# A helical minibinder against a Clostridioides difficile transaldolase

The target is a probable transaldolase from Clostridioides difficile: MRFFIDTANIEEIKEANDLGVICGVTTNPSLIAKEGRDFIEVVKEISEIVDGPISAEVISLEHKGMIEEAEKLSKIHKNIVIKIPMTAEGLKAVKVLSSKGIKTNVTLIFSAGQALLAARAGATYVSPFVGRLDDISQNGLDLIEEIVDIFSVNSIEAQIIVASVRNPIHVLQAARMGADIATVPLKVINQMIKHPLTDKGIDSFMKDWEGASLKL

The starting design is a 90-residue minibinder: GDEFYRELMEVVRRIEAGDDAVVSTEAAERRLRRVLRYARRLRYVWRRIERGDDAGLSVYSRRMVEVLRRKGVTLAELNRMIRAMERALQ

The predicted pose of the binder on its target:
Amino acid sequence: MRFFIDTANIEEIKEANDLGVICGVTTNPSLIAKEGRDFIEVVKEISEIVDGPISAEVISLEHKGMIEEAEKLSKIHKNIVIKIPMTAEGLKAVKVLSSKGIKTNVTLIFSAGQALLAARAGATYVSPFVGRLDDISQNGLDLIEEIVDIFSVNSIEAQIIVASVRNPIHVLQAARMGADIATVPLKVINQMIKHPLTDKGIDSFMKDWEGASLKL
Amino acid sequence: GDEFYRELMEVVRRIEAGDDAVVSTEAAERRLRRVLRYARRLRYVWRRIERGDDAGLSVYSRRMVEVLRRKGVTLAELNRMIRAMERALQ
């Protein structure tokens, strides 16, 4: 499984990139708005830090406006992927953009039917949401498993980005199921780094080293 | 049935022969990632079957694991093939 970071915060992107564990970035309008910065300048700055796919989301709800915004955004860098909401207008935009060689990521997917339609419209990525389904007493990981099975059996090349990730269990279970990518907040990366036995082991080794009065 | 098995064996054979064409284009890389995804899925299904934890698994994924087993593929060989594809994508 590959990792993207789900943020528009430049310092978080630099931190995750310095760990060497990410190969892309996903943004959304809420993440961009939270930063209080110019959208184009944020996306451009991200593309200078991370050498890999960078999802930037269109704002228009109509396919003609989505296509215009997508063509503008795609010119920022070769790594830009146009993030499009799962709607009928979004699918019309995906079809046109795909014919132009512009890569797309269809977001706000909550069913396998939505994922299948997005893939057939020509999406490069599909982004099913896990934590949002969990919030309404649905098992979001069951959706990931179903999409992986359908895409595998039907030889679909569209890549699955597990989104709305809330915890390390979402990441690990989706990785076991065979999902291609997880996009995660920095918080979840940091949770995956920590283990109490790692901390205890370090403390034990440092006490032994100090007790020996040795120096590098 | 046998189509994925033949595709898997062809891709791995080309990787082991040092054939760079398996990743030289975006189209070739997309194909390799698709094959890798299904191989990883089958490894997961296979491990669950072996430990008796197979409730709710896809009928299609179970049948494909059986096809691999009948072709003489072991779980250890599947895991080696997965690692070979992962290295080719590095």
């Amino acid at each position: 499984m590959r990792f993207f970071i789900d943020t528009a915060n430049i310092e978080e992107i630099k931190e995750a990139n310095d760990l060497g564990v990410i190969c892309g970035v996903t943004t959304n309008p809420s993440l961009i708005a939270k930063e209080g910065r110019d959208f184009i300048e944020v996306v451009k700055e991200i593309s200078e830090i991370v050498d890999g796919p960078i999802s930037a989301e269109v704002i228009s709800l109509e396919h003609k406006g989505m296509i215009e915004e997508a063509e503008k955004l795609s010119k920022i860098h070769k790594n830009i992927v146009i993030k499009i909401p799962m709607t009928a207008e979004g699918l019309k935009a995906v079809k046109v953009l795909s014919s132009k060689g512009i890569k797309t990521n269809v977001t706000l997917i909550f069913s396998a039917g939505q994922a299948l339609l997005a893939a057939r419209a020509g999406a490069t990525y599909v982004s099913p949401f896990v934590g949002r389904l969990d919030d309404i007493s649905q098992n979001g990981l069951d959706l990931i498993e179903e999409i992986v099975d359908i895409f595998s059996v039907n030889s679909i090349e569209a890549q699955i980005i597990v989104a709305s990730v809330r915890n390390p269990i979402h990441v690990l279970q989706a990785a076991r199921m065979g999902a291609d990518i997880a996009t995660v907040p920095l918080k979840v990366i940091n949770q995956m780094i920590k283990h109490p036995l790692t901390d205890k082991g370090i403390d034990s080794f440092m006490k032994d080293w100090e007790g020996a009065s040795l120096k590098l | 049935g046998d189509e994925f098995y033949r595709e898997l064996m062809e891709v791995v054979r080309r990787i082991e022969a040092g054939d760079d064409a398996v990743v030289s284009t975006e189209a070739a890389e997309r194909r390799l990632r698709r094959v890798l995804r299904y191989a990883r899925r089958l490894r997961y299904v296979w491990r669950r079957i072996e430990r008796g934890d197979d409730a709710g698994l896809s009928v299609y994924s179970r049948r494909m694991v059986e096809v691999l087993r009948r072709k003489g593929v072991t779980l250890a060989e599947l895991n080696r093939m997965i690692r070979a594809m992962e290295r080719a994508l590095q």

The target site combines helical residues, including acidic E145 and D149, with loops carrying K103, E157 and D180. Target V148, V153 and M177 offer nonpolar surface. The binder meets this site mainly through its third helix. All structures and binding outcomes described here are computed, and none has been measured. Each variant is made from, and compared with, the best design so far.

## Salt bridges and flanking contacts

The first variant pairs R30N with L57N and is expected to hurt binding. Binder R30 forms a salt bridge with target E157, whereas the shorter, neutral asparagine only grazes E157 and Q159. Binder position 57 has no lasting contact in either form, although its neighbor S58 now rests against target D149. The lost bridge is the likelier cause.

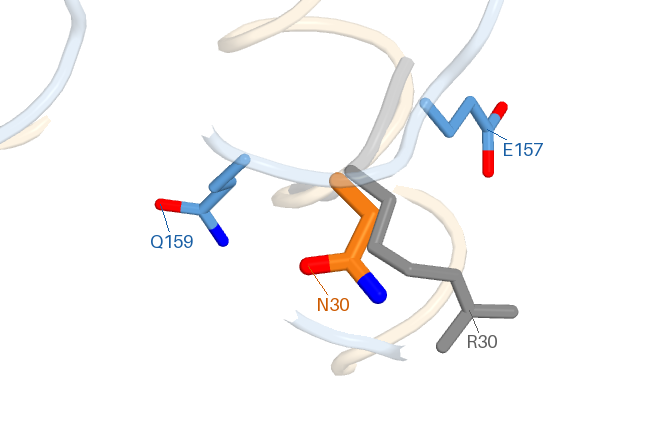
R30N beside target E157 and Q159, with the old side chain in gray, the new one in orange and target residues in blue. Dashes in these pictures mark polar contacts in a single prediction; the text counts only contacts that most of the models share.

Y38Q with R51Q is expected to make little difference and is not kept. Glutamine at binder position 38 lies against target S152 much as tyrosine does. R51Q removes a positive charge from beside target R176, but any relief from repulsion brings no net gain in this pairing.

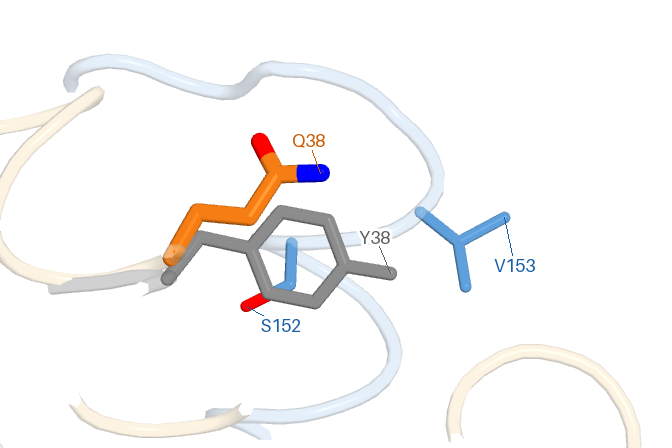
Y38Q with target S152 and V153.

On its own, E26Q is expected to hurt. Binder E26 forms a salt bridge with target K103, which the glutamine scarcely reaches. Because the two side chains are similar in size, the comparison suggests that the negative charge matters.

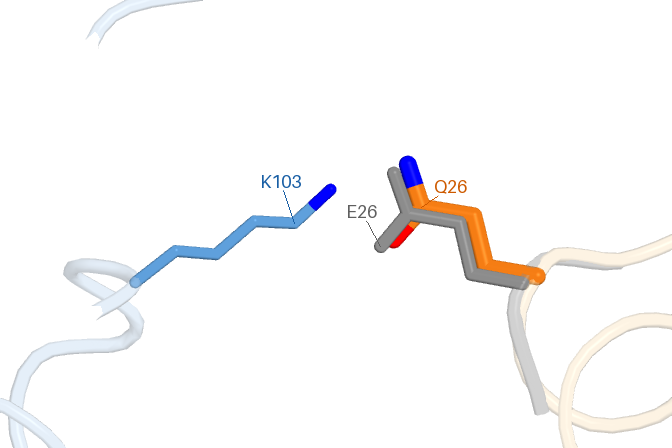
E26Q next to target K103.

## Along the third helix

R40E is expected to hurt severely. Binder R40 only brushes target M1 and G178, yet with glutamate the binder has no reliable placement. Such light contacts do not explain the loss, though an added acid may be unwelcome at an already acidic site.

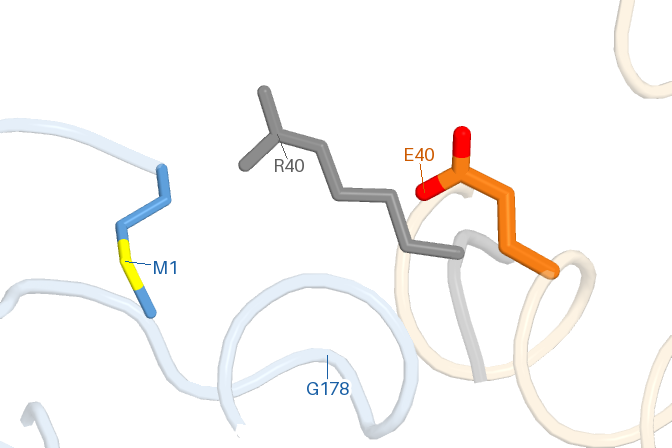
R40E with target M1 and G178.

Combining R34I with R40W should also hurt greatly. Binder R34 lies along target S155, I156 and E157 and pairs its charge with E157, which isoleucine cannot do. Tryptophan meanwhile puts a bulky ring at position 40. No dependable complex emerges, and either mutation could be responsible.

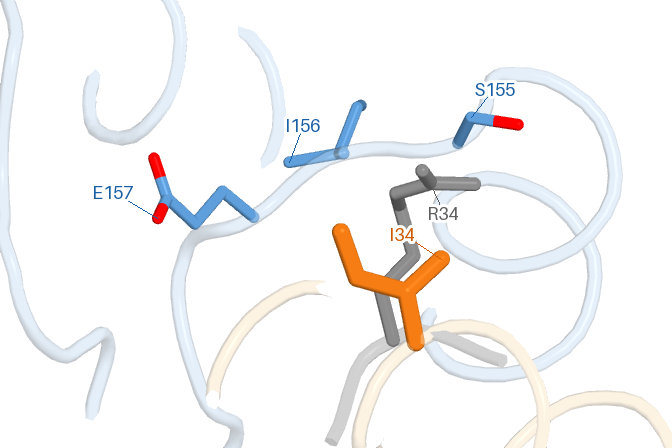
R34I beside target S155, I156 and E157.

With Y44D, the expected harm is again large. The binder's tyrosine rests against target R176 and M177, while the aspartate variant has no trustworthy docking position. Aspartate probably sacrifices the ring's broad packing surface and may also repel target E145.

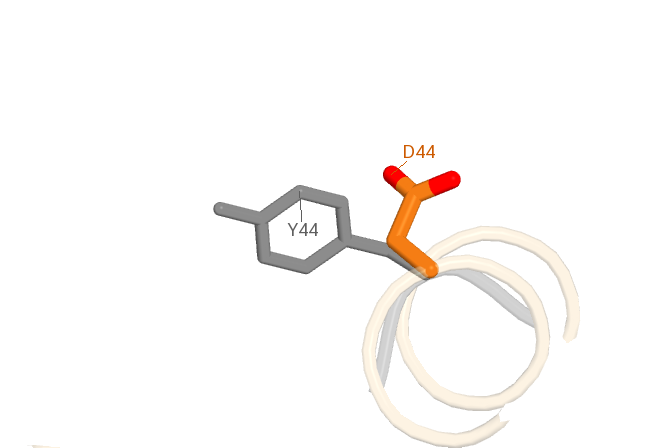
Y44D, with the earlier binder superimposed on the new pose.

R51W is expected to hurt. It removes the binder's positive charge near target R176, but leaves the arrangement of the complex uncertain. Since glutamine is tolerated here alongside Y38Q, tryptophan's bulk is a more plausible problem than the loss of arginine.

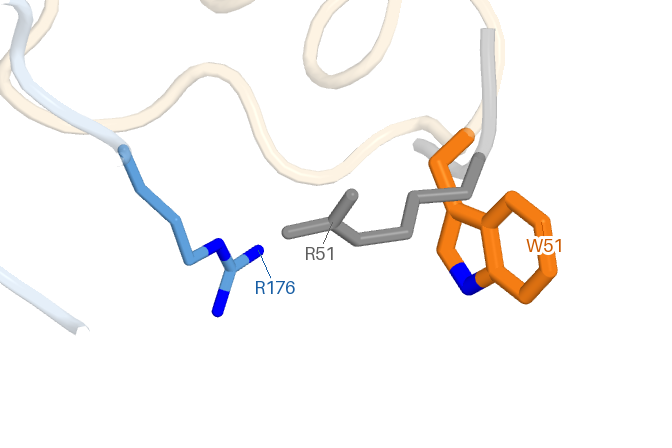
R51W near target R176.

## Facing target E145, D149 and S152

Together, R33F and R41Y are expected to help greatly, and this variant replaces the start as the best design so far. Binder F33 preserves packing against target R2 without setting two positive charges side by side. Binder Y41 gives up arginine's salt bridges to target E145 and D149 and lies against V148 and D149. Elsewhere, binder Y44 gains contact with target E145, and binder S58 hydrogen-bonds to target D149. Reduced repulsion and better packing may both contribute, but their shares cannot be separated.

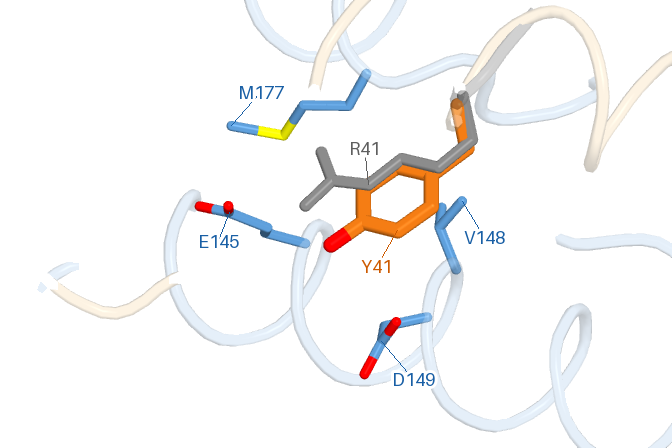
R41Y among target E145, V148, D149 and M177.

Y38S is expected to help slightly and is carried forward. Tyrosine's packing against target S152 gives way to a hydrogen bond from serine, while binder S61 loses one to target D149. A small hydroxyl-bearing side chain may fit this polar spot a little better than a ring.

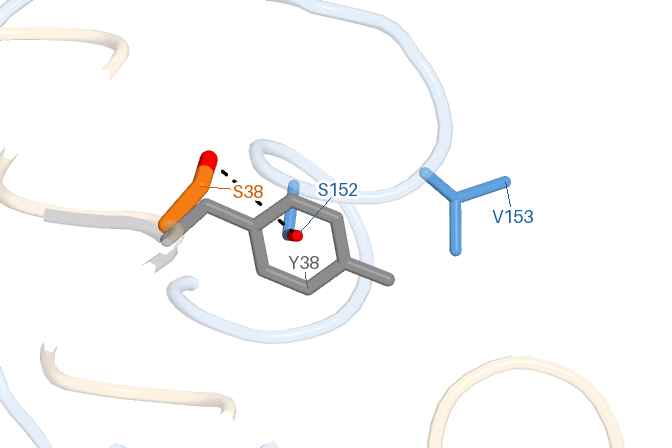
Y38S beside target S152 and V153.

The pairing of S38H and Y44H is expected to hurt a little. Binder H38 touches target S152 without serine's hydrogen bond. Binder H44 retains tyrosine's hydrogen bond to target E145 and its packing against R176 and M177, and adds a bond to the R176 backbone, but stops packing against E145. Although binder S61 regains its bond to target D149, the losses appear narrowly to outweigh the gains.

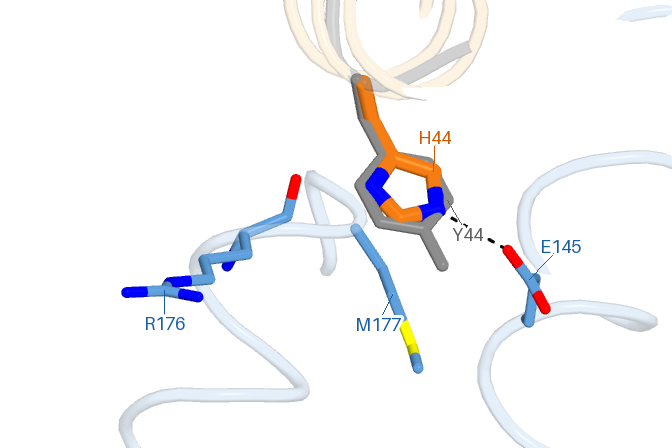
Y44H with target E145, R176 and M177.

Y44L with R48N is expected to hurt badly. Of tyrosine's target partners, leucine keeps only M177, and asparagine loses the salt bridge from binder R48 to target E145. Both positions thus release E145 at once, a plausible source of the damage. Other contacts go too, including the bridge from binder R30 to target E157.

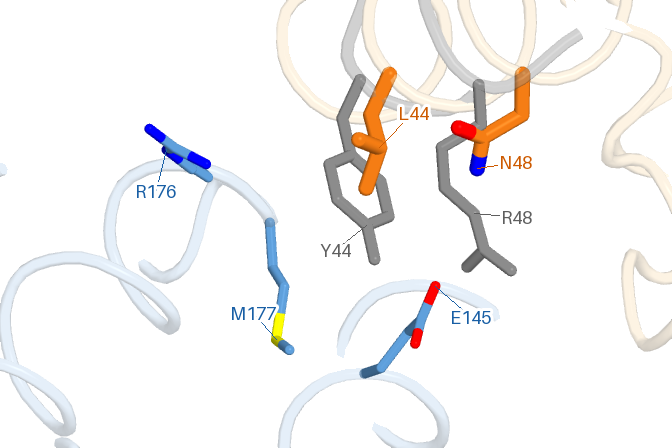
Y44L and R48N with target E145, R176 and M177.

For S61K, the expectation is that binding suffers. Serine hardly meets target D149, whereas lysine lies against it and forms a salt bridge. However, binder Y41 and S58 both lose their hydrogen bonds to that aspartate. The new bridge seems to displace a more useful set of partners.

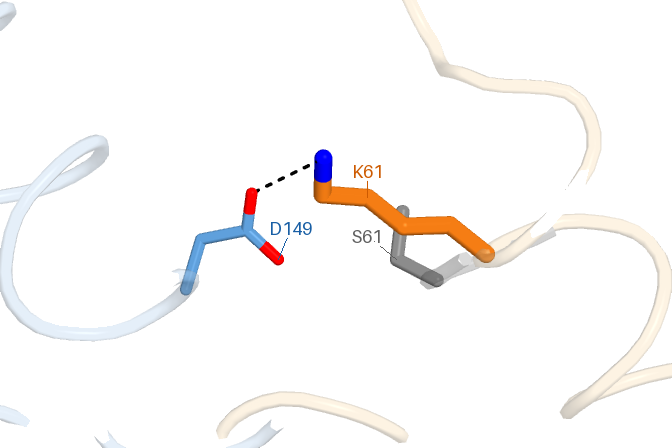
S61K next to target D149.

No appreciable change is expected from F33R with Y41H, so the best design so far stands. Binder R33 again places a positive charge near target R2. Binder H41 reproduces tyrosine's packing against target V148 and D149 and its hydrogen bond to D149, and adds one to the M177 backbone. Either position 33 matters little, or histidine offsets the cost of restoring arginine.

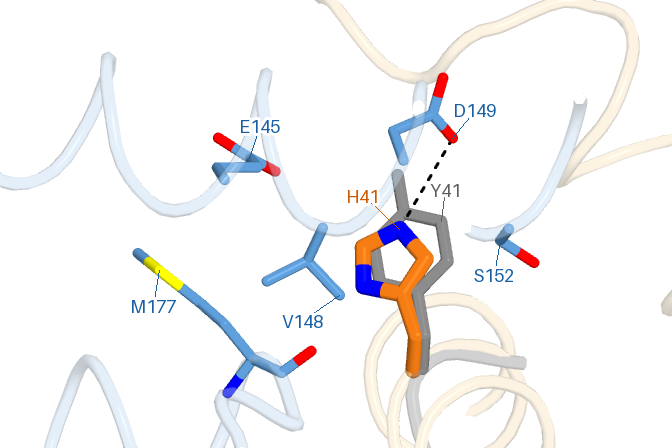
Y41H among target E145, V148, D149, S152 and M177.

E26D and Y41K together are expected to hurt substantially. The shorter acid still bridges to target K103, and lysine still lies against target V148 and D149, with a salt bridge replacing tyrosine's hydrogen bond. Yet binder S58 loses its bond to target D149, and binder R37 and R40 lose packing against target I160 and G178, respectively. A ring at position 41 may support its neighbors better than a flexible cation, though E26D could share the blame.

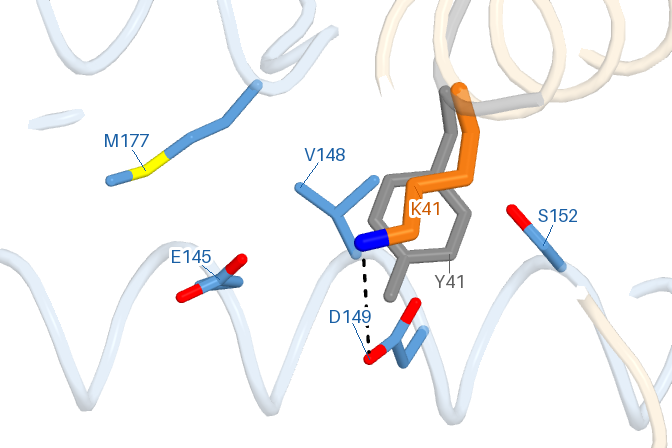
Y41K among target E145, V148, D149, S152 and M177.

## The target loops and the binder's third and fourth helices

E26Y with R37Y is expected to hurt severely, leaving the binder's placement unresolved. Binder R37 ordinarily nestles against target F151, I160 and D180, hydrogen-bonds to the backbone of I156 and A158, and forms a salt bridge with D180. Tyrosine cannot supply that combination of charge and multiple hydrogen-bond donors. E26Y also removes the charge that pairs with target K103, so both mutations may contribute.

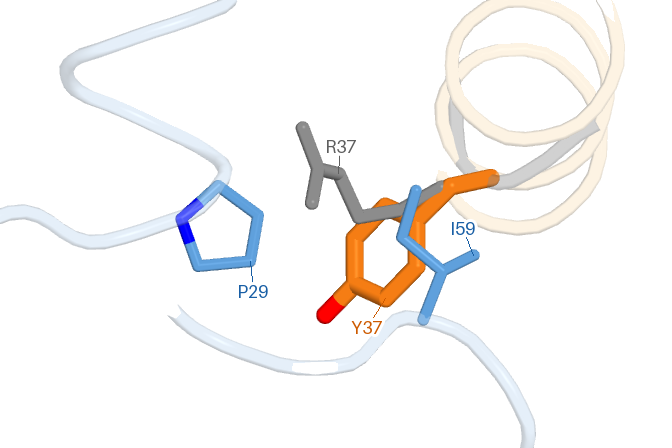
R37Y with target P29 and I59, the earlier binder superimposed on the new pose.

S61A with M64Q is expected to help, and both mutations join the best design so far. Binder position 61 only skims target D149 before and after, and position 64 has no persistent target contact in either form. The contacts do not explain this gain.

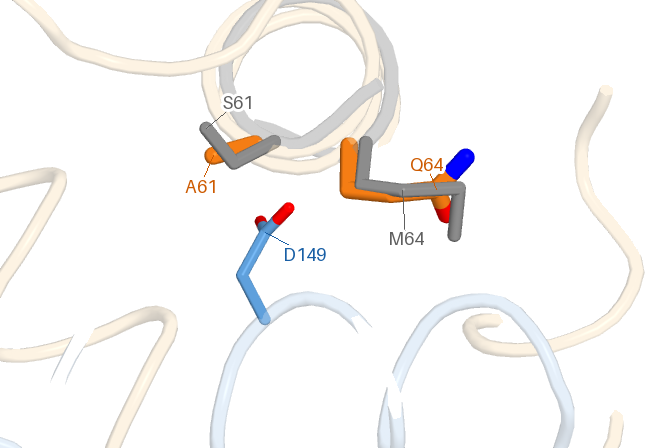
S61A and M64Q with target D149.

A variant carrying R30K and R37F should hurt binding greatly, and it yields no convincing complex. Lysine retains the charge that binder R30 offers target E157, but phenylalanine can replace neither the hydrogen bonds nor the salt bridge of binder R37. That makes R37F the stronger suspect, although it is not tested alone.

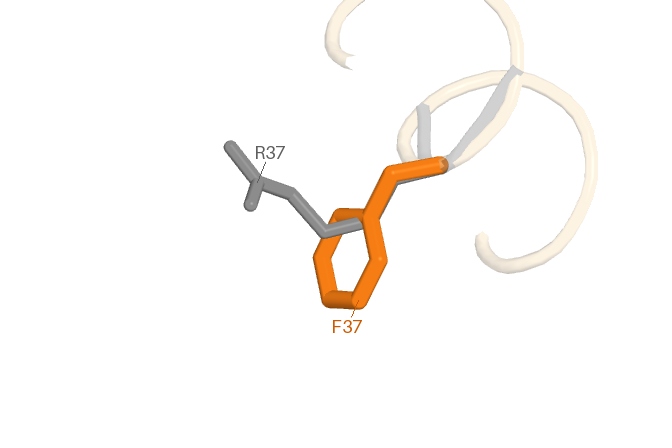
R37F, with the earlier binder overlaid on the new pose.

R40E with Y44R is expected to hurt sharply. Binder R40 rests against target G178, and binder Y44 spans target E145, R176 and M177; with both replaced, the binder cannot be placed reliably. R40E is already damaging by itself in the starting design, and arginine at position 44 may add repulsion from target R176.

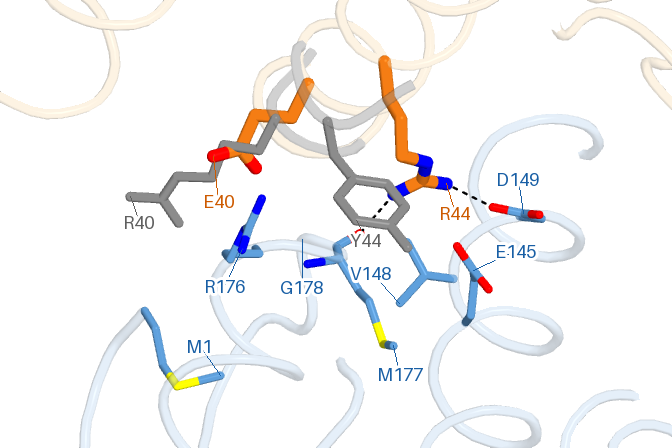
Y44R and R40E with target M1, E145, V148, D149, R176, M177 and G178.

## The interface as a whole

The best design overall carries R33F, Y38S, R41Y, S61A and M64Q, and is predicted to bind far better than the start, with a confidently modelled interface: GDEFYRELMEVVRRIEAGDDAVVSTEAAERRLFRVLRSARYLRYVWRRIERGDDAGLSVYARRQVEVLRRKGVTLAELNRMIRAMERALQ

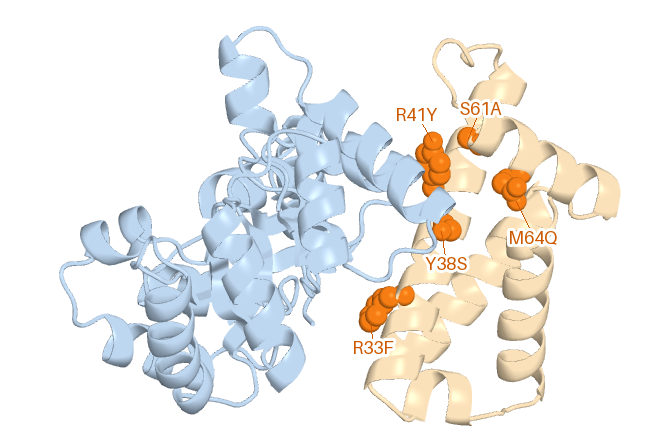
The whole complex, with the target in pale blue, the binder in pale orange and side chains that differ from the start as orange spheres.

The predictions favor a helix that combines charge pairing with polar rings. Binder R37 appears central, engaging the target's loop backbone and D180. Around it, the favored binder has an acid at position 26 for target K103, arginines at 30 and 48 for target E157 and E145, and R34 and R40 lying against the target's loops.

Binder positions 41 and 44 suit rings that both pack and hydrogen-bond, to target D149 and E145 respectively. Tyrosine serves at both, and histidine comes close in paired mutations. Serine at 38 has a slight edge opposite target S152. Phenylalanine at 33 fits against target R2, though its separate benefit is unproven, and binder A61 and Q64 are supported only as a pair.

The predictions disfavor aromatic replacements for binder R37, acids at 40 or 44, tryptophan at 51, and giving up the contacts to target E145. They also caution against lysine at binder positions 41 or 61, where a new salt bridge to target D149 comes with the loss of existing hydrogen bonds.